# Shaping a nanobody against a Vibrio DUF3168 protein

The target is a DUF3168 domain-containing protein from Vibrio: MSEQLKAWIESLLDIKYQYSMGAWVDNETVQYMCAIYNMGGAPVDVDTRRPRFRILLVGPVNGRQFGATLLSDIELLIQESIDGTVPCGAAAIRAMTEPSGVGYTEENRPFVSVDFQLTY

The starting binder is a nanobody (VHH): EVKLVESGGGLVQPGGSLRLSCAASGSTSKLLFMGWYRQTPGKQRDLVADISIYGGPIYGDSVKGRFTISRDNTKNTVYLQMNSLKPEDTAVYYCYGLTRSNNQYWGQGTQVTVSS

The site spans target strands bearing Y37, R54, L56 and F111, along with neighboring loops that include W24, M39 and G101. Residues are numbered sequentially along each chain, without an antibody numbering scheme. All structures and binding changes here come from computational prediction, and none is measured. Each mutant is built on and compared with the parent, meaning the best design so far.

## The CDR2 and CDR3 contacts

Binder Y54, in CDR2, rests against target W24, Y104 and T105 and forms a backbone hydrogen bond with Y104. Does the Y54F mutant hold onto the target as well as the starting design?

No, it is predicted to hold on less well and is dropped. Phenylalanine keeps those contacts and also reaches target F111, so the local packing does not explain the loss. The missing hydroxyl may matter at this partly polar patch.

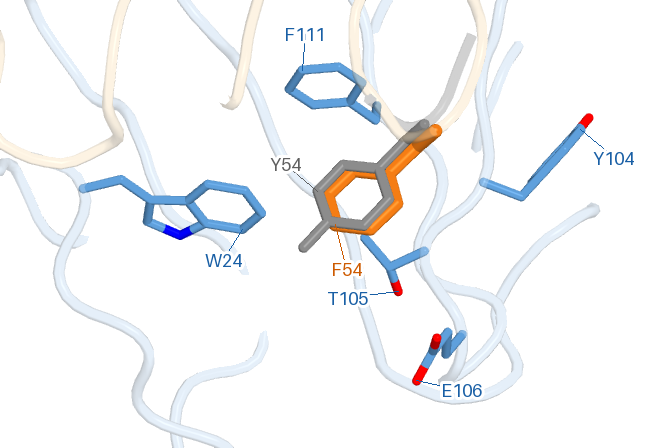
Y54F near target W24, Y104, T105, E106 and F111, with the old side chain in gray, the new one in orange and target residues in blue. In every panel, a dashed line is a polar contact in that particular model; the discussion ignores those that don't recur across predictions.

In CDR3, binder L98 lies against target Y37 and M39, while binder Q104 hydrogen-bonds to the backbone of target N38. True or false: L98I+Q104H would outperform the parent in binding.

True, it is predicted to bind better and becomes the parent. I98 keeps only M39, and binder Y96 loses its hold on target M39 and R54. However, H104 hydrogen-bonds to the backbone of target N38 and G40 and lies along M39, G40 and G41. A flat, polar ring may suit this glycine-rich stretch, though neither mutation can be credited alone.

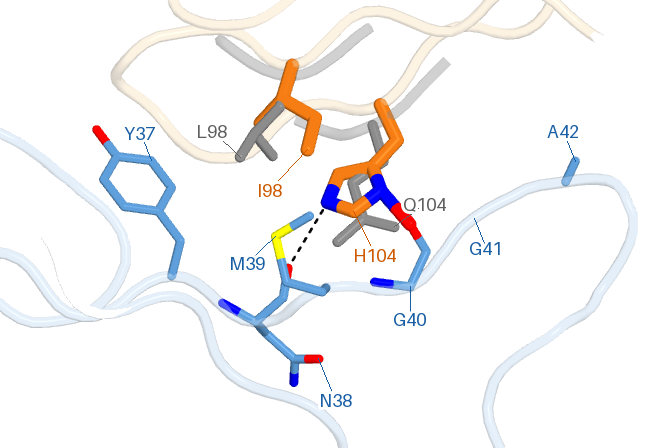
L98I+Q104H beside target Y37, N38, M39, G40, G41 and A42.

Binder S52, in CDR2, sits against target F111. Is S52A likely to make the binder stickier?

No, it is predicted to be less sticky. Alanine still touches F111, and binder F33 loses contact with target L56. The serine hydroxyl might help organize CDR2, but the contacts give no clear explanation.

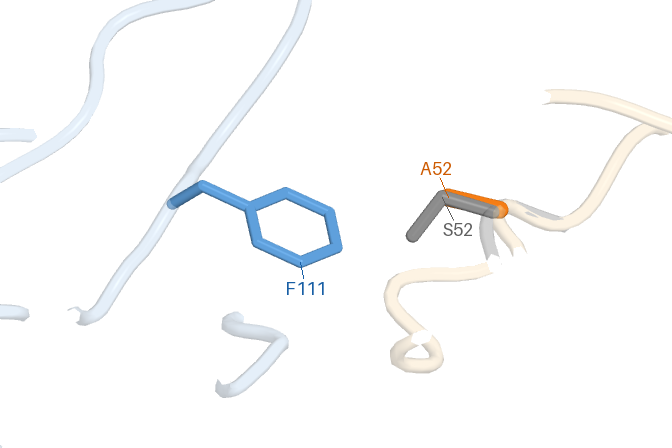
S52A next to target F111.

Binder P57, in CDR2, makes a backbone hydrogen bond with target G101. Binder S101, in CDR3, only grazes target G22, A23 and Y37. Is P57T+S101R a gain-of-affinity change?

No, predicted affinity is about the same, and the parent stays. T57 loses the hydrogen bond, and R101 merely brushes target G22 and A23. Both positions seem to have some latitude, unless their effects cancel.

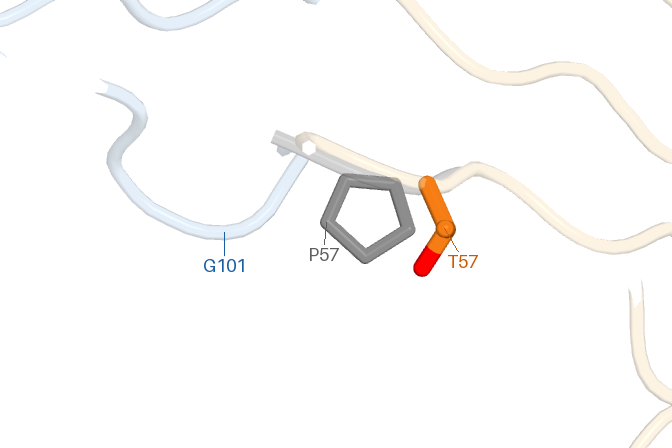
P57T near target G101.

The mutation S101A alters that lightly touching CDR3 serine by itself. Is it tolerated without loss of affinity?

Yes, predicted affinity is essentially unchanged, and the parent is kept. Alanine skims target G22 and A23, and binder R100 gains a salt bridge to target D26 with no net benefit. The serine hydroxyl appears dispensable.

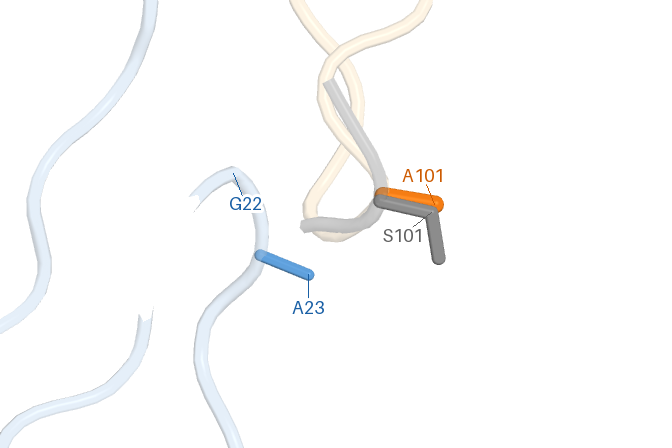
S101A beside target G22 and A23.

## Around target F111 and the G101 loop

In the parent, binder L32 of CDR1 nestles against target W24, Y37 and F111. Does the L32T mutant hold on as well?

No, its predicted hold is far weaker, and no reliable bound arrangement emerges. Threonine is shorter and more polar, and probably cannot fill the space among these aromatic rings as leucine does.

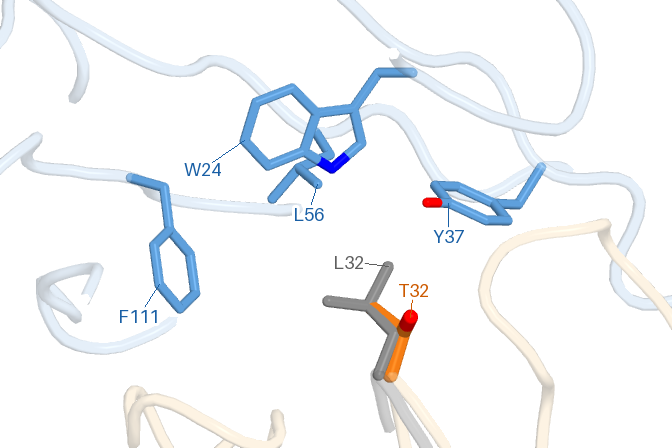
L32T among target W24, Y37, L56 and F111.

Binder G56, in CDR2, lies just within reach of target S100 through G103. True or false: G56W would outperform the parent.

False, it is predicted to underperform. Tryptophan presses against target G101, V102, G103 and F111, but binder L32 and F33 both lose F111, and F33 also loses target L56. The added bulk seems to displace more useful CDR1 packing.

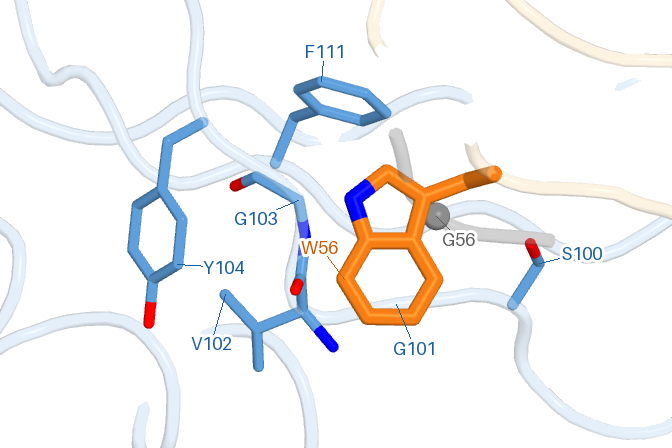
G56W with target S100, G101, V102, G103, Y104 and F111.

Binder I58, in CDR2, leans on target T97 and S100, while binder S101 remains at the fringe near target G22, A23 and Y37. Is I58N+S101D likely to make the binder stickier?

No, the prediction is for a less sticky binder. N58 keeps S100 but loses T97, D101 hardly touches the target, and CDR1 again loses target F111 and L56. Since binder position 101 accepts alanine and arginine, the loss of isoleucine's nonpolar surface is the likelier cause, although the new negative charge could contribute.

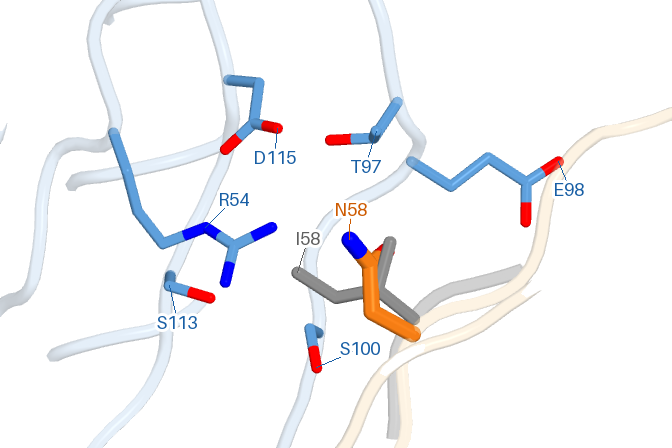
I58N near target R54, T97, E98, S100, S113 and D115.

Binder G56 skirts the target's G101 loop, and binder P57 bonds to that loop's backbone. Is G56L+P57K a gain-of-affinity change?

No, it reduces predicted affinity. The new leucine meets target S100, G101 and F111, while the lysine loses the backbone bond. Binder F33 picks up target Y37, but CDR1 gives up target F111 and L56. The resemblance to G56W suggests crowding at binder position 56, though the lysine may share the blame.

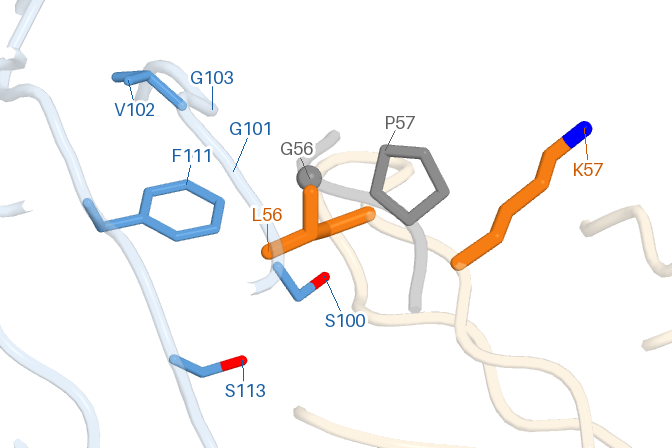
G56L+P57K with target S100, G101, V102, G103, F111 and S113.

Binder P57 bonds to target G101, and binder H104 lies along target N38 through G41. Is P57A+H104Q, which restores the starting glutamine, tolerated without loss of affinity?

Yes, predicted affinity is about level, and the parent stays. A57 keeps the backbone bond, which evidently does not require proline. Q104 only brushes target N38 and M39, while binder R100 gains a salt bridge to target D26. Histidine's extra contacts therefore look nonessential. L98I may have mattered in the earlier gain, but the accompanying P57A leaves that unsettled.

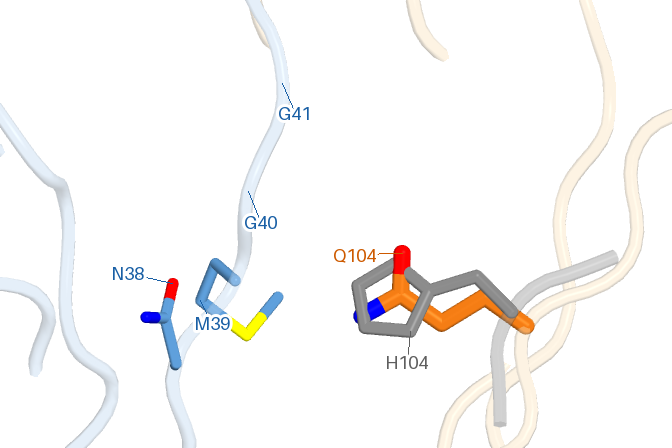
H104Q beside target N38, M39, G40 and G41.

## The central strands and their flanking loops

Binder F33, in CDR1, covers target R54, L56 and F111. Does the F33A mutant hold on as well as the parent?

No, it is predicted to hold on far less well, with no convincing placement on the target. A methyl group cannot cover the same surface, so removing the ring probably leaves a gap in the middle of the interface.

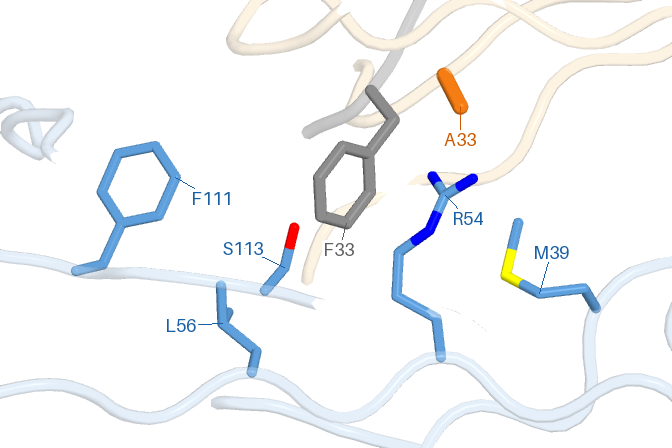
F33A facing target M39, R54, L56, F111 and S113.

Binder N102, in CDR3, touches target G22 and Y37 and hydrogen-bonds to the backbone of target N38. Binder H104 bonds to the backbone at N38 and G40. True or false: N102W+H104N would outperform the parent.

False, it is predicted to fall far short, and its binding position becomes uncertain. Because glutamine is tolerated at binder position 104, suspicion falls on replacing the small, polar N102 with bulky tryptophan. The pair does not separate the two effects.

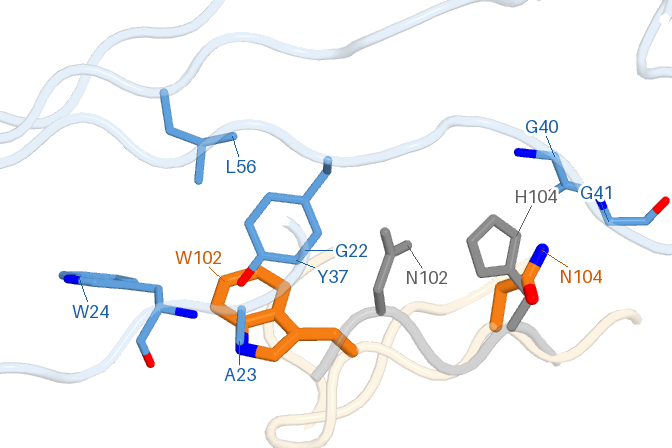
N102W+H104N overlaid on the parent's pose, with target G22, A23, W24, Y37, G40, G41 and L56.

Binder F33 sits over target R54, L56 and F111, and binder Y54 rests on target W24, Y104, T105 and F111. Is F33Y+Y54D likely to make the binder stickier?

No, it is predicted to be much less sticky, and no dependable complex is found. Aspartate replaces a well-packed ring with a charge, while tyrosine may bury a hydroxyl against nonpolar groups. Either mutation, or both, could be responsible.

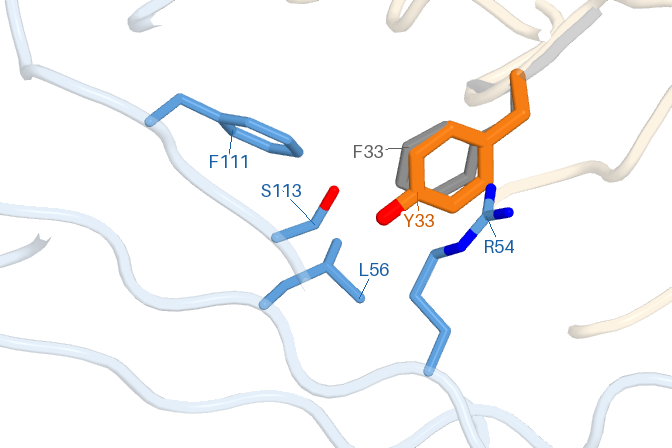
F33Y overlaid on the parent's pose, with target R54, L56, F111 and S113.

Binder G55, in CDR2, makes only glancing contact with target G103. Is G55F a gain-of-affinity substitution?

No, predicted affinity drops sharply, and the mutant has no well-defined bound position. Glycine may permit a backbone turn that phenylalanine disfavors, or there may be no room for a ring. A residue with little contact can still be hard to replace.

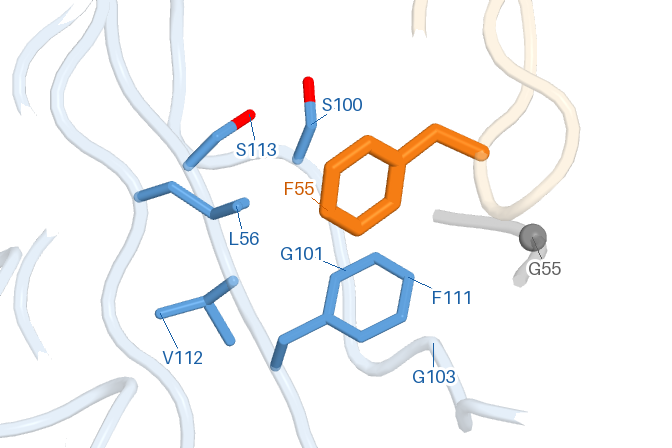
G55F near target L56, S100, G101, G103, F111, V112 and S113.

Binder S101 barely reaches target G22, A23 and Y37. Is the longer, nonpolar side chain of S101M tolerated without loss of affinity?

Yes, predicted affinity hardly moves, and the parent is retained. Methionine settles against target A23, while binder F33 loses target L56 and binder W106 loses target P43. Packing at this edge appears to bring little net benefit.

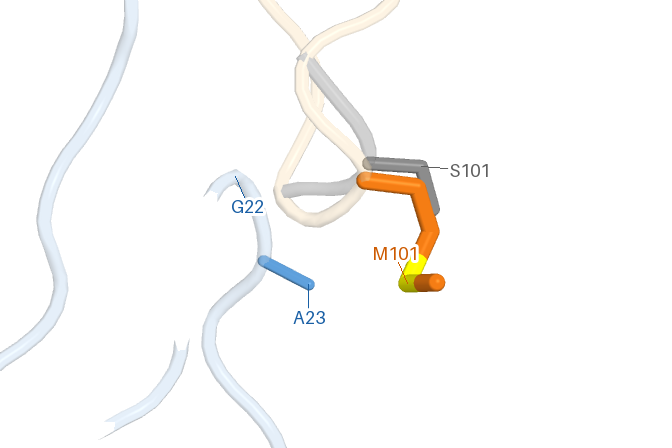
S101M beside target G22 and A23.

In the parent, binder Y96 of CDR3 has only marginal contact with target M39 and R54. Does the Y96F mutant hold on as well?

Yes, it is predicted to hold about as well, so the parent stays. Phenylalanine just brushes M39. The hydrogen bond to target R54 seen in the starting design is already absent in the parent, which probably explains why the hydroxyl is expendable.

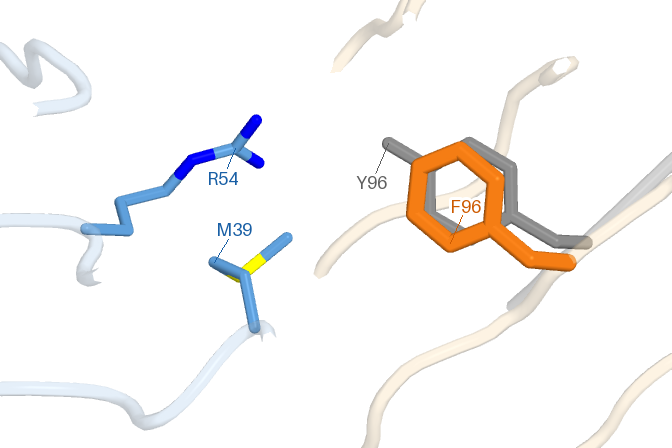
Y96F near target M39 and R54.

The ring of binder F33 lies across target R54, L56 and F111. True or false: F33W would outperform the parent.

True, it is predicted to bind far better and becomes the parent. Tryptophan keeps those partners and extends to target Y37. Binder L32 loses target W24 and Y37, and binder R100 loses its backbone-to-backbone bond with W24. The larger ring probably outweighs these losses by covering the nonpolar patch and the arginine side chain more fully.

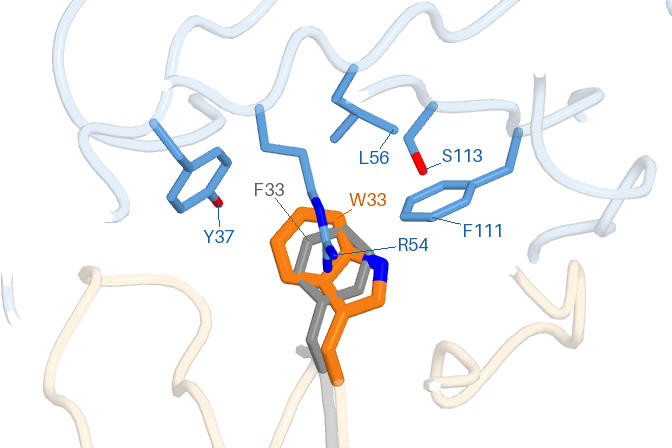
F33W among target Y37, R54, L56, F111 and S113.

Binder W33 now spans target Y37, R54, L56 and F111. Is W33Q likely to make the binder stickier?

No, it is predicted to be far less sticky, with no trustworthy docked arrangement, and the tryptophan stays. Glutamine can donate a hydrogen bond, as tryptophan can, but lacks its broad aromatic face. Together with F33A, this points to a need for a large ring.

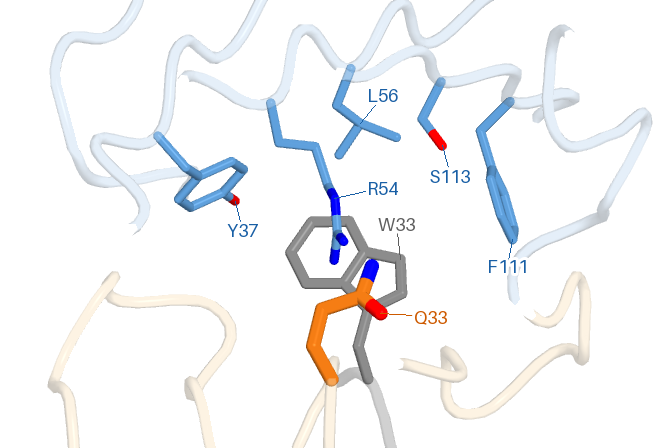
W33Q among target Y37, R54, L56, F111 and S113.

## The whole interface

The best design is F33W+L98I+Q104H, which has a confidently modelled interface and is predicted to bind far better than the starting nanobody.

Its sequence is: EVKLVESGGGLVQPGGSLRLSCAASGSTSKLLWMGWYRQTPGKQRDLVADISIYGGPIYGDSVKGRFTISRDNTKNTVYLQMNSLKPEDTAVYYCYGITRSNNHYWGQGTQVTVSS

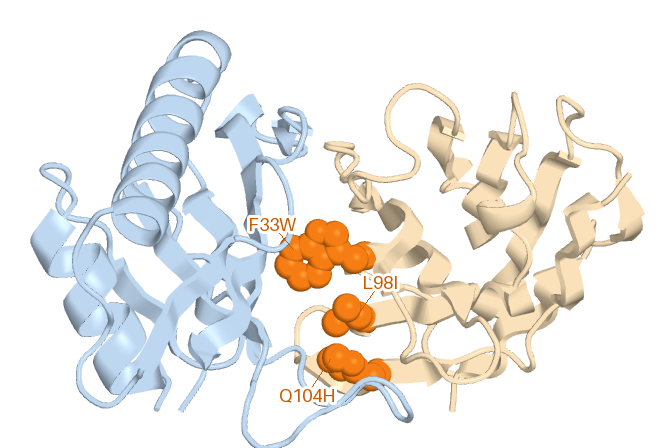
The final complex, with the target in pale blue, the binder in pale orange and side chains that differ from the start as orange spheres.

The predictions favor, above all, a large aromatic side chain at binder position 33, with tryptophan the best of those tried for covering target Y37, R54, L56 and F111. They favor leucine over threonine beside it at 32. In CDR2, they prefer serine at 52 against target F111, tyrosine at 54, whose hydroxyl can reach target E106 in the final model, and glycine at 55 and 56.

Paired mutations give weaker support for the binder's nonpolar I58 against target T97 and S100, and its small, polar N102 at the target N38 backbone. I98 and H104 help as a pair, though only I98 retains clear contact in the final model, with target M39. Salt bridges from binder D50 to target R54 and from binder K64 to target E98 appear in both the starting and final models but are untested. Binder positions 57, 96 and 101 accept some substitutions without predicted gain.

The predictions argue against small or nonaromatic polar replacements at binder position 33, bulk at the CDR2 glycines, and new contacts that come at the cost of CDR1's packing on target F111.